Interviewer: The target is an Ig-like domain-containing protein, with the sequence MEIHKILFKLFQRNGISIEREVEEYEQEFQVQQPQKLTKAIRQSDNLVTIPIPTGITFKYVLILAKYLTDDTAIGVKKDDPAPLVCRINGSNQDHPTSLGFVSWAGGINTLRVATTYDTNQILIEVYLG

The starting minibinder is GESEIKVSYVYRLPNGNEVELRISLLPRGGDEEPEESGSINFSAEILENPEFQRLLQKAAQAEDEEEFEYYRRLIREILQ

Here is the predicted structure of the unmutated complex.
Amino acid sequence: MEIHKILFKLFQRNGISIEREVEEYEQEFQVQQPQKLTKAIRQSDNLVTIPIPTGITFKYVLILAKYLTDDTAIGVKKDDPAPLVCRINGSNQDHPTSLGFVSWAGGINTLRVATTYDTNQILIEVYLG
Amino acid sequence: GESEIKVSYVYRLPNGNEVELRISLLPRGGDEEPEESGSINFSAEILENPEFQRLLQKAAQAEDEEEFEYYRRLIREILQ
Repeated sequence: MEIHKILFKLFQRNGISIEREVEEYEQEFQVQQPQKLTKAIRQSDNLVTIPIPTGITFKYVLILAKYLTDDTAIGVKKDDPAPLVCRINGSNQDHPTSLGFVSWAGGINTLRVATTYDTNQILIEVYLG
Repeated sequence: GESEIKVSYVYRLPNGNEVELRISLLPRGGDEEPEESGSINFSAEILENPEFQRLLQKAAQAEDEEEFEYYRRLIREILQ
């Protein structure tokens, strides 16, 4: 058994290049069998099912979506936040398009992901605990 | 302690400000009981919220620490 802390630190840049932490948010979970999955997807893949191991109760999911490659036509760099759509626990959990991440702490049975980017792929990283 | 930073995203807000979000996942041993954590489900959608953007700009323009902390608390309420 181990403890996982998900830590969000939000920094604001002033016009004089001073970084100032505006918000820090953290969640702690008691975790037994943490998992990590990765998948490259594009819009034409439609909704992609992320296999959730059965027989394990997960307390959180952290989903990260980032561009796999530069795309100068739309002004993005590799690892920039990419458009992510999630369905957590079925169609009733459909979320608006998010840019770069989703964190969910309400329990998870099923997960499907999609993106609106089709020129190349984005990388989806899923952390379950 | 920032050894487990998973991403560092920079978002450009409509008001011209830039916000950096660092997301870390820090596994630690089960020596301590976890503090009760929030149950808030969170995504980048909040960055498009006009009230969030207004409060962020107010915090950036704060003239002293008391004013900054006031707006920081309001931001935290929106995120929760």

Designer: All structures and outcomes here are computed predictions, not laboratory measurements.

Interviewer: What happens with E20R and S39I?

Designer: The pair is disfavored by the calculation. In the binder's second strand, Glu20 forms a salt bridge with target Arg13 but lies near the like-charged Glu19, while loop residue Ser39 hardly contacts the target. The variant has no reliable pose, so the cause is unclear.

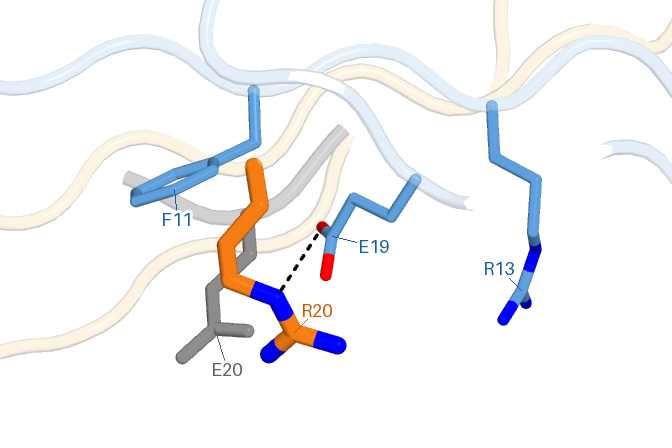
E20R beside target Phe11, Arg13 and Glu19, with the old side chain gray, the new one orange and target residues blue. Throughout, dashed lines are the polar contacts of just the one model drawn; only those that persist from model to model count as bonds in the text.

Interviewer: And I23A, S24P and F42L?

Designer: They give a far poorer predicted binder, with no dependable pose. Binder Ile23 and Phe42 both cover target Phe8 and Phe101, and Ser24 pairs its backbone with target Leu7. Smaller side chains could underfill that hydrophobic patch, and proline lacks the amide hydrogen used in strand pairing.

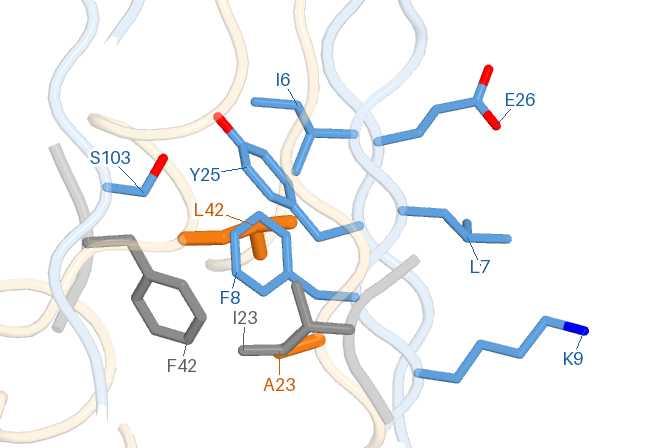
I23A and F42L, overlaid on the parent's pose, near target Phe8, Tyr25 and Ser103.

Interviewer: What about R22Q, A44L and A60P?

Designer: The modelled interface deteriorates. Binder Gln22 keeps the strand pairing but loses arginine's salt bridge to target Glu19. In the first helix, Ala44 rests against target Leu99 and Phe101, whereas leucine only grazes Ser98, suggesting a poor fit. Binder Pro60 still touches target Gln12.

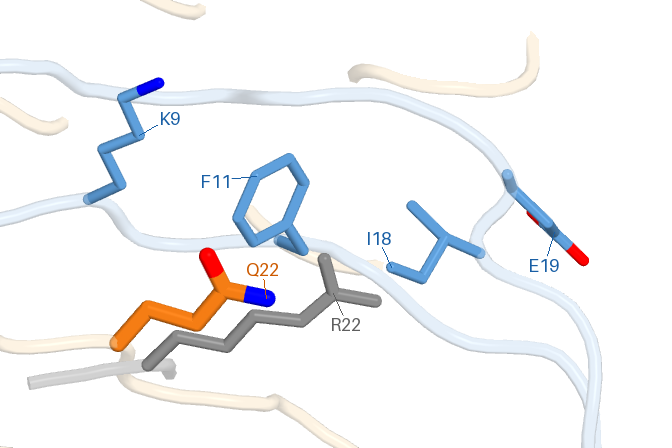
R22Q with target Lys9, Phe11, Ile18 and Glu19.

Interviewer: Next, E20R with G38L and A44S?

Designer: This combination is favored and becomes the parent sequence. Binder Arg20 exchanges the salt bridge to target Arg13 for one to Glu19, removing a like-charge pairing. Ser44 keeps alanine's packing and adds hydrogen bonds to target Ser98 and the Leu99 backbone. Loop residue Leu38 loses glycine's backbone bond to target Gln27. Arg20 and Ser44 both plausibly help, but neither is tested alone.

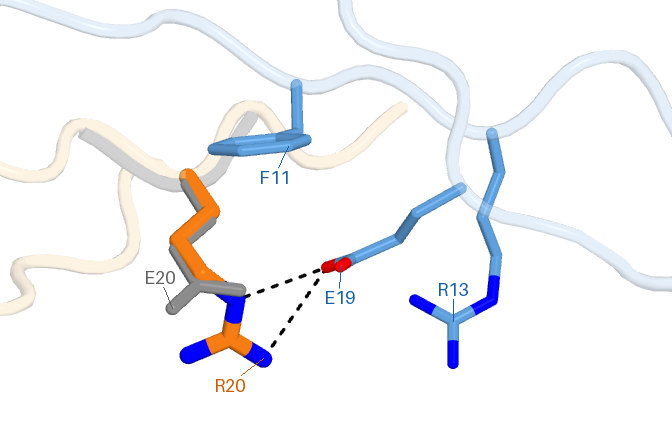
E20R with target Phe11, Arg13 and Glu19.

Interviewer: How do Y9W and S43F fare?

Designer: They are predicted to be deleterious. In the binder's first strand, Tyr9 hydrogen-bonds to the backbone of target Ala65 and Gly100. Tryptophan bonds to the Asp79 backbone instead, and its broader packing may not compensate. Binder residue 43 shifts its contact from target Val102 to Trp104.

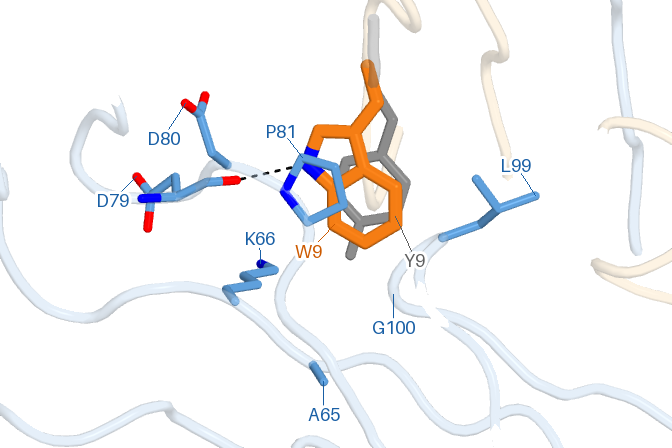
Y9W among target Ala65, Asp79, Pro81 and Gly100.

Interviewer: What do F52L and A60V do?

Designer: The calculation strongly disfavors them and finds no trustworthy pose. Both sit in the binder's second helix, where Phe52 contacts target Leu10 and Ala60 contacts Gln12. Leucine may cover less surface, and beta-branched valine suits helices poorly, but these are guesses.

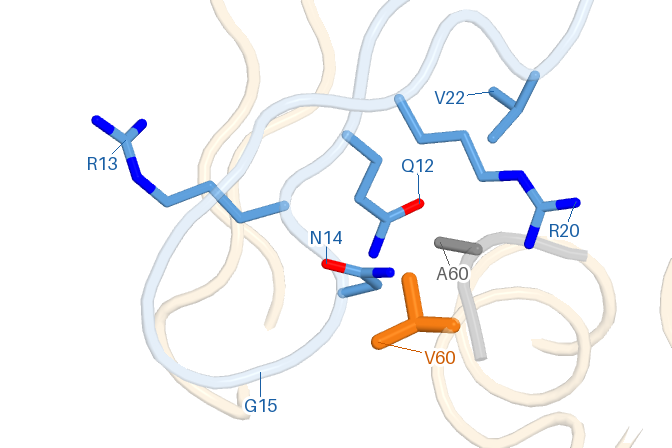
A60V, overlaid on the parent's pose, near target Gln12, Asn14, Arg20 and Val22.

Interviewer: And E18R with R72K?

Designer: The result is a better predicted binder, and both replacements carry forward. Binder residue 18 only brushes target Phe11, Gln12 and Arg13, before and after. In the third helix, Lys72 lies against target Val22 but lacks arginine's salt bridge to Glu23. Binder Val19 and Leu26 pick up contacts with target Leu10 and Leu7, yet the gain has no clear explanation.

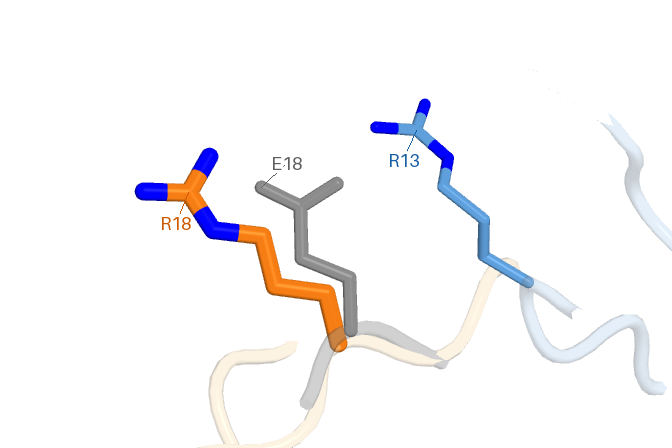
E18R beside target Arg13.

Interviewer: What comes of L26F and E32K?

Designer: They are predicted to be neutral, so the parent sequence stays. In the second strand, Phe26 keeps leucine's backbone pairing and packing with target Lys5 but loses Leu7. Binder loop residue 32 scarcely reaches the target with either charge.

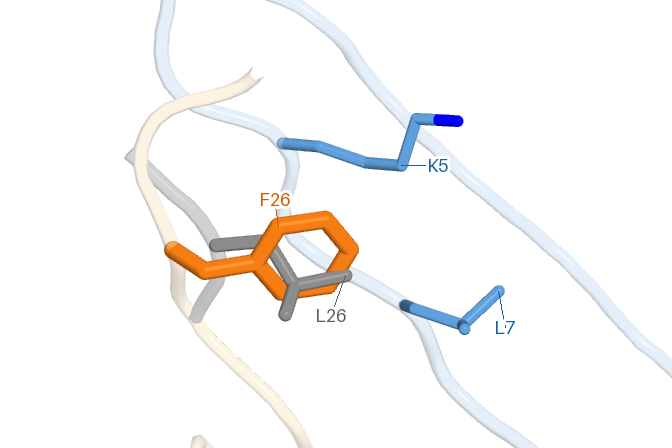
L26F with target Lys5 and Leu7.

Interviewer: How about N41V and E45Q?

Designer: The modelled interface deteriorates sharply, leaving no reliable pose. Binder loop residue Asn41 lies against target Trp104 and hydrogen-bonds to the Ala105 backbone, which valine's side chain cannot do. Binder Glu45 has little contact, so I suspect the loss of Asn41, without proof.

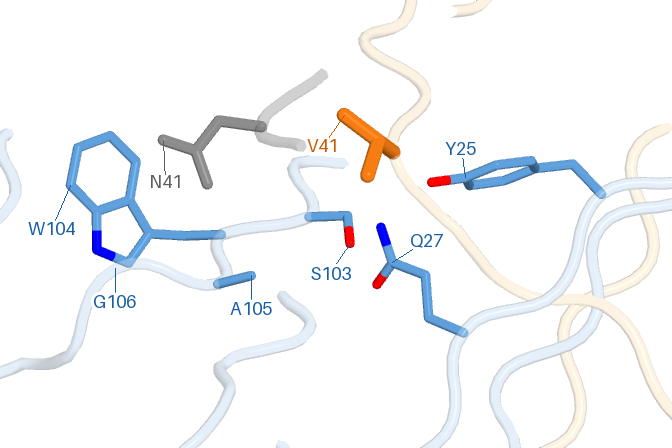
N41V, overlaid on the parent's pose, near target Ser103, Trp104 and Ala105.

Interviewer: And F52H with F68N?

Designer: That is a much poorer predicted binder, whose placement is uncertain. The binder's Phe52 covers target Leu10, and Phe68, in the third helix, covers target Arg20 and Val22. More polar residues could weaken both this packing and the binder's own core.

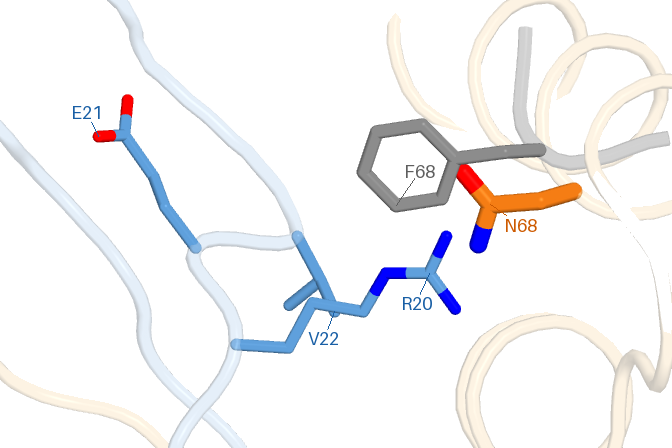
F68N, overlaid on the parent's pose, near target Arg20, Glu21 and Val22.

Interviewer: What follows from L26I and K72R?

Designer: They are predicted to be beneficial and enter the parent sequence. Binder Arg72 regains the salt bridge to target Glu23 while still touching Val22. Ile26 keeps its pairing with target Lys5, though it loses Leu7, and beta branching generally suits strands. Either could contribute, although the earlier gain with Lys72 suggests the bridge is not essential.

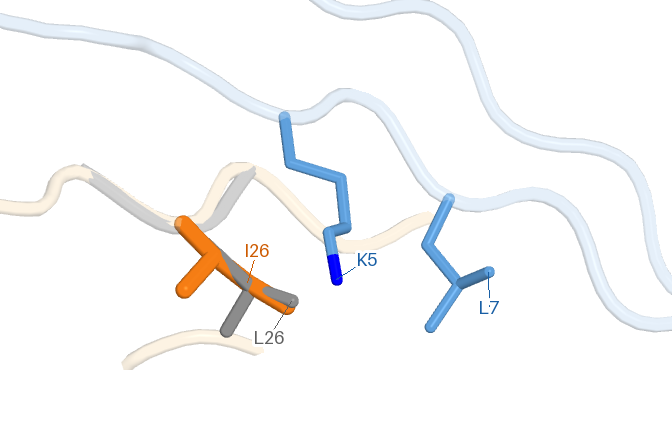
L26I with target Lys5 and Leu7.

Interviewer: What about Y9H and S44T?

Designer: These are strongly disfavored. Binder His9 touches only target Pro81, losing tyrosine's bonds to Ala65 and Gly100, perhaps because it is too short. Thr44 still hydrogen-bonds around target Ser98 and Leu99 but loses Phe101. Binder Tyr11 also lets go of target Leu99, and Leu21 of Phe101, so the disturbance spreads.

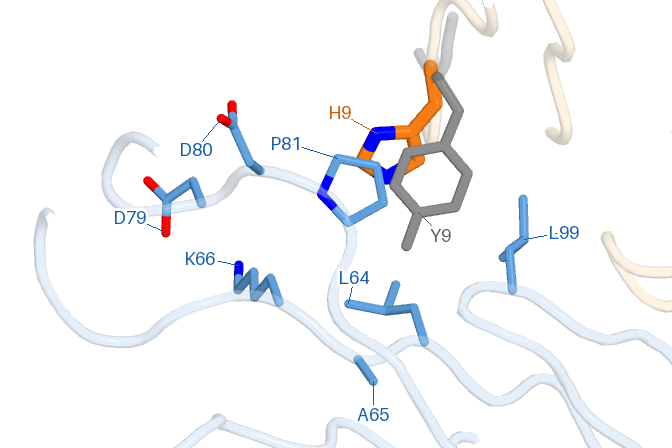
Y9H among target Ala65, Asp80, Pro81 and Leu99.

Interviewer: And R22I with F42L?

Designer: Predicted binding is far poorer, and no pose is credible. Binder Arg22 pairs with target Lys9 and lies over Phe11, while Phe42 covers target Phe8 and Phe101. F42L features in another large decline, which suggests the ring matters, though it always has company.

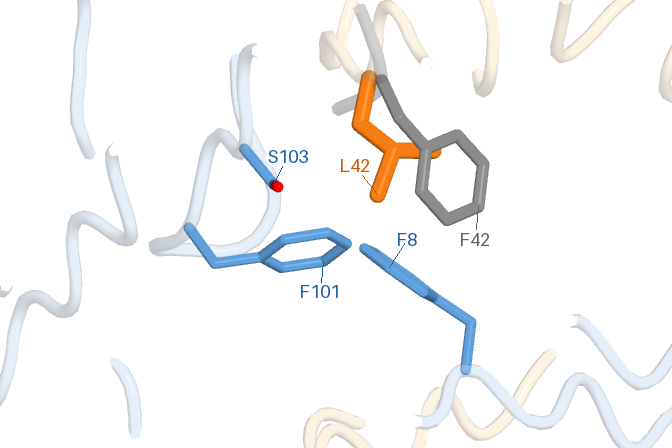
F42L with target Phe8, Phe101 and Ser103.

Interviewer: How does the calculation treat Y9P and R20E?

Designer: It disfavors them heavily and cannot place the binder with confidence. Proline removes binder Tyr9's ring and hydroxyl and may distort the first strand. Glu20 would again face the like charge of target Glu19. The starting design tolerates that glutamate, so proline is the likelier main cause.

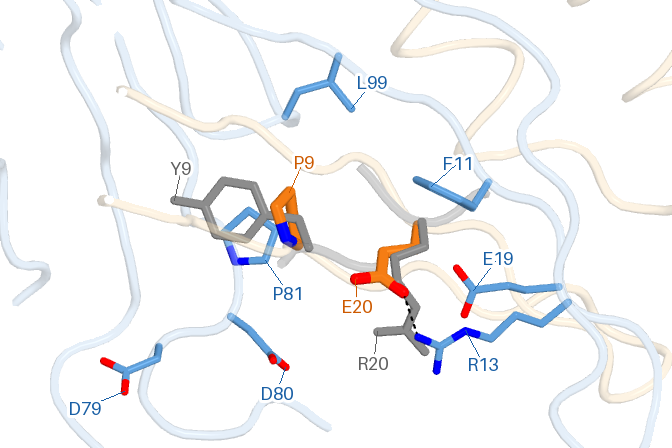
Y9P and R20E with target Phe11, Arg13, Glu19, Asp80 and Pro81.

Interviewer: What do R28L and E33Q change?

Designer: Predicted binding is about the same, and neither is kept. At the end of the binder's second strand, Leu28 preserves the backbone pairing and packing with target Ile3, so the lost salt bridge to Glu28 seems dispensable. Binder loop residue 33 stays peripheral.

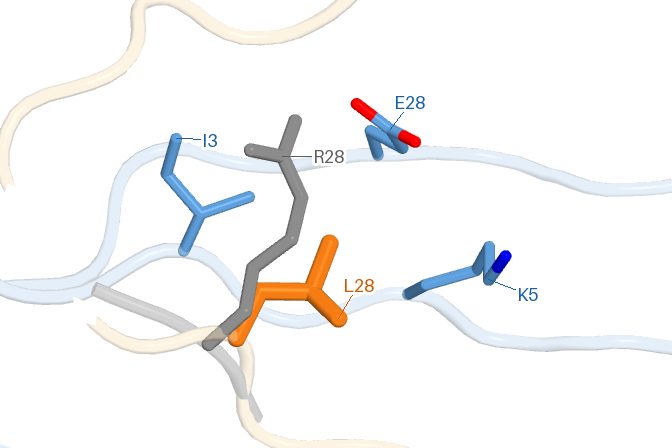
R28L with target Ile3, Lys5 and Glu28.

Interviewer: And L21R with F42Y?

Designer: They are predicted to be highly deleterious, with no settled pose. Binder Leu21 sits among target Phe8, Leu10 and Phe101, and Phe42 shares that patch. Burying a charge or a hydroxyl there would probably be costly.

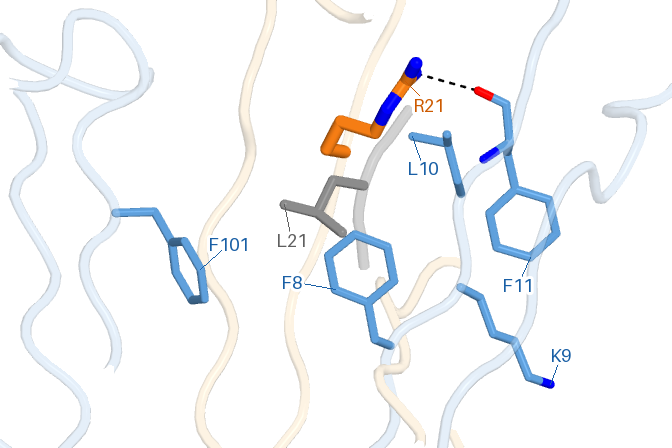
L21R among target Phe8, Leu10 and Phe101.

Interviewer: What happens with N41Y and R76S?

Designer: The modelled interface deteriorates greatly, and the pose is unresolved. Tyrosine is probably too long to reproduce binder Asn41's bond to target Ala105. In the third helix, serine cannot match Arg76's salt bridge to target Glu23 and is unlikely to reach the Glu24 backbone.

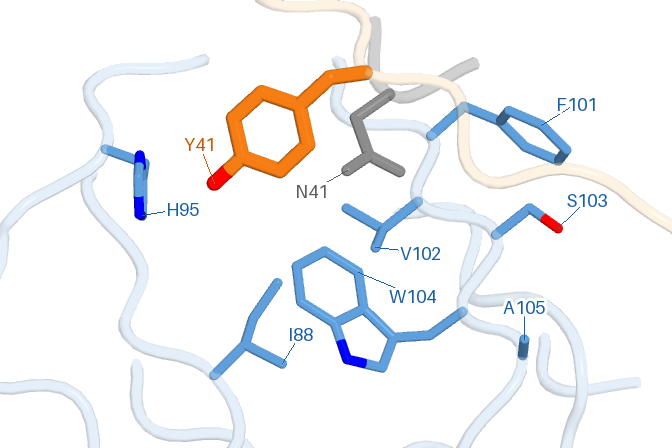
N41Y near target Ser103, Trp104 and Ala105.

Interviewer: How about S39I and A60F?

Designer: The calculation favors them, and both are kept. Binder Ser39 only skims the target, whereas isoleucine settles against Gln27 and Phe29. Phe60 retains alanine's contacts with target Gln12 and Asn14 and extends over Arg20 and Val22. Both plausibly bury more surface. S39I also appears in the disfavored first trial and E20R in a favored one, so a replacement's worth may depend on its context.

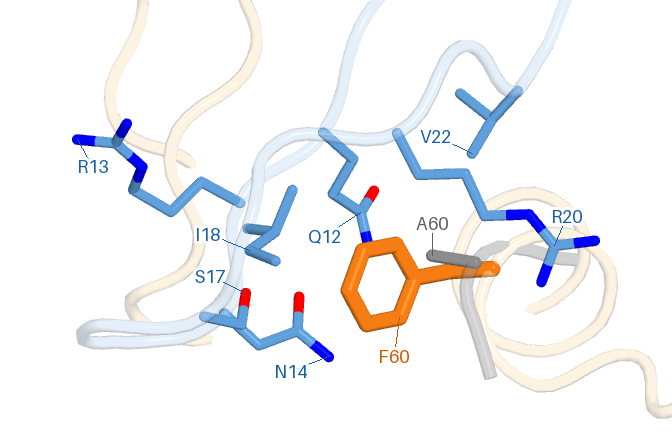
A60F with target Gln12, Asn14, Arg20 and Val22.

Interviewer: Which design comes out best overall?

Designer: That last variant, a far better predicted binder than the start, with a confidently modelled interface. It carries E18R, E20R, L26I, G38L, S39I, A44S and A60F, and its sequence is GESEIKVSYVYRLPNGNRVRLRISLIPRGGDEEPEESLIINFSSEILENPEFQRLLQKAFQAEDEEEFEYYRRLIREILQ

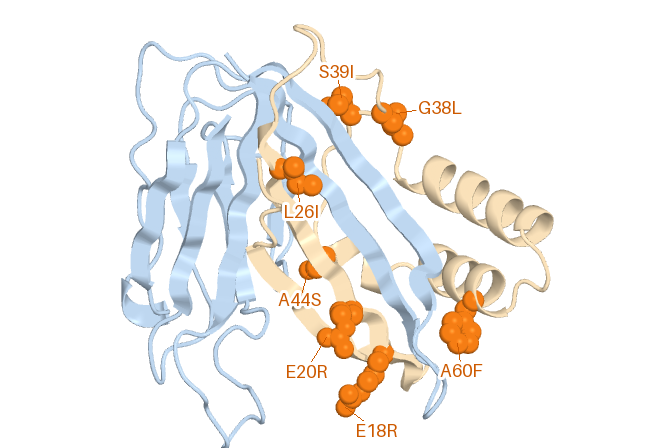
The whole final complex, with the target pale blue, the binder pale orange and side chains that differ from the start as orange spheres.

Interviewer: What does this target want from a binder?

Designer: The predictions favor a binder strand, residues 18 to 28, whose backbone pairs with the target from Arg13 to Ile3. Binder Leu21, Ile23 and Phe42 supply hydrophobic cover for the patch around target Phe8 and Phe101. Phe52, Phe60 and Phe68 add rings against target Leu10, Arg20 and Val22, and Ile39 adds nonpolar packing against Phe29.

Around that core, the favored binder has polar groups of the right reach: Tyr9 for the backbone of target Ala65 and Gly100, Asn41 for Ala105, and a small Ser44 for Ser98 and Leu99. Binder arginines at 20, 72 and 76 meet target Glu19 and Glu23, while positions 26, 28, 32 and 33 appear more forgiving.

The predictions argue against proline in the binder's strands, smaller or more polar residues on the hydrophobic patches, larger residues at 44, and replacing Tyr9 or Asn41. Since every trial combines replacements, each of these preferences remains an inference.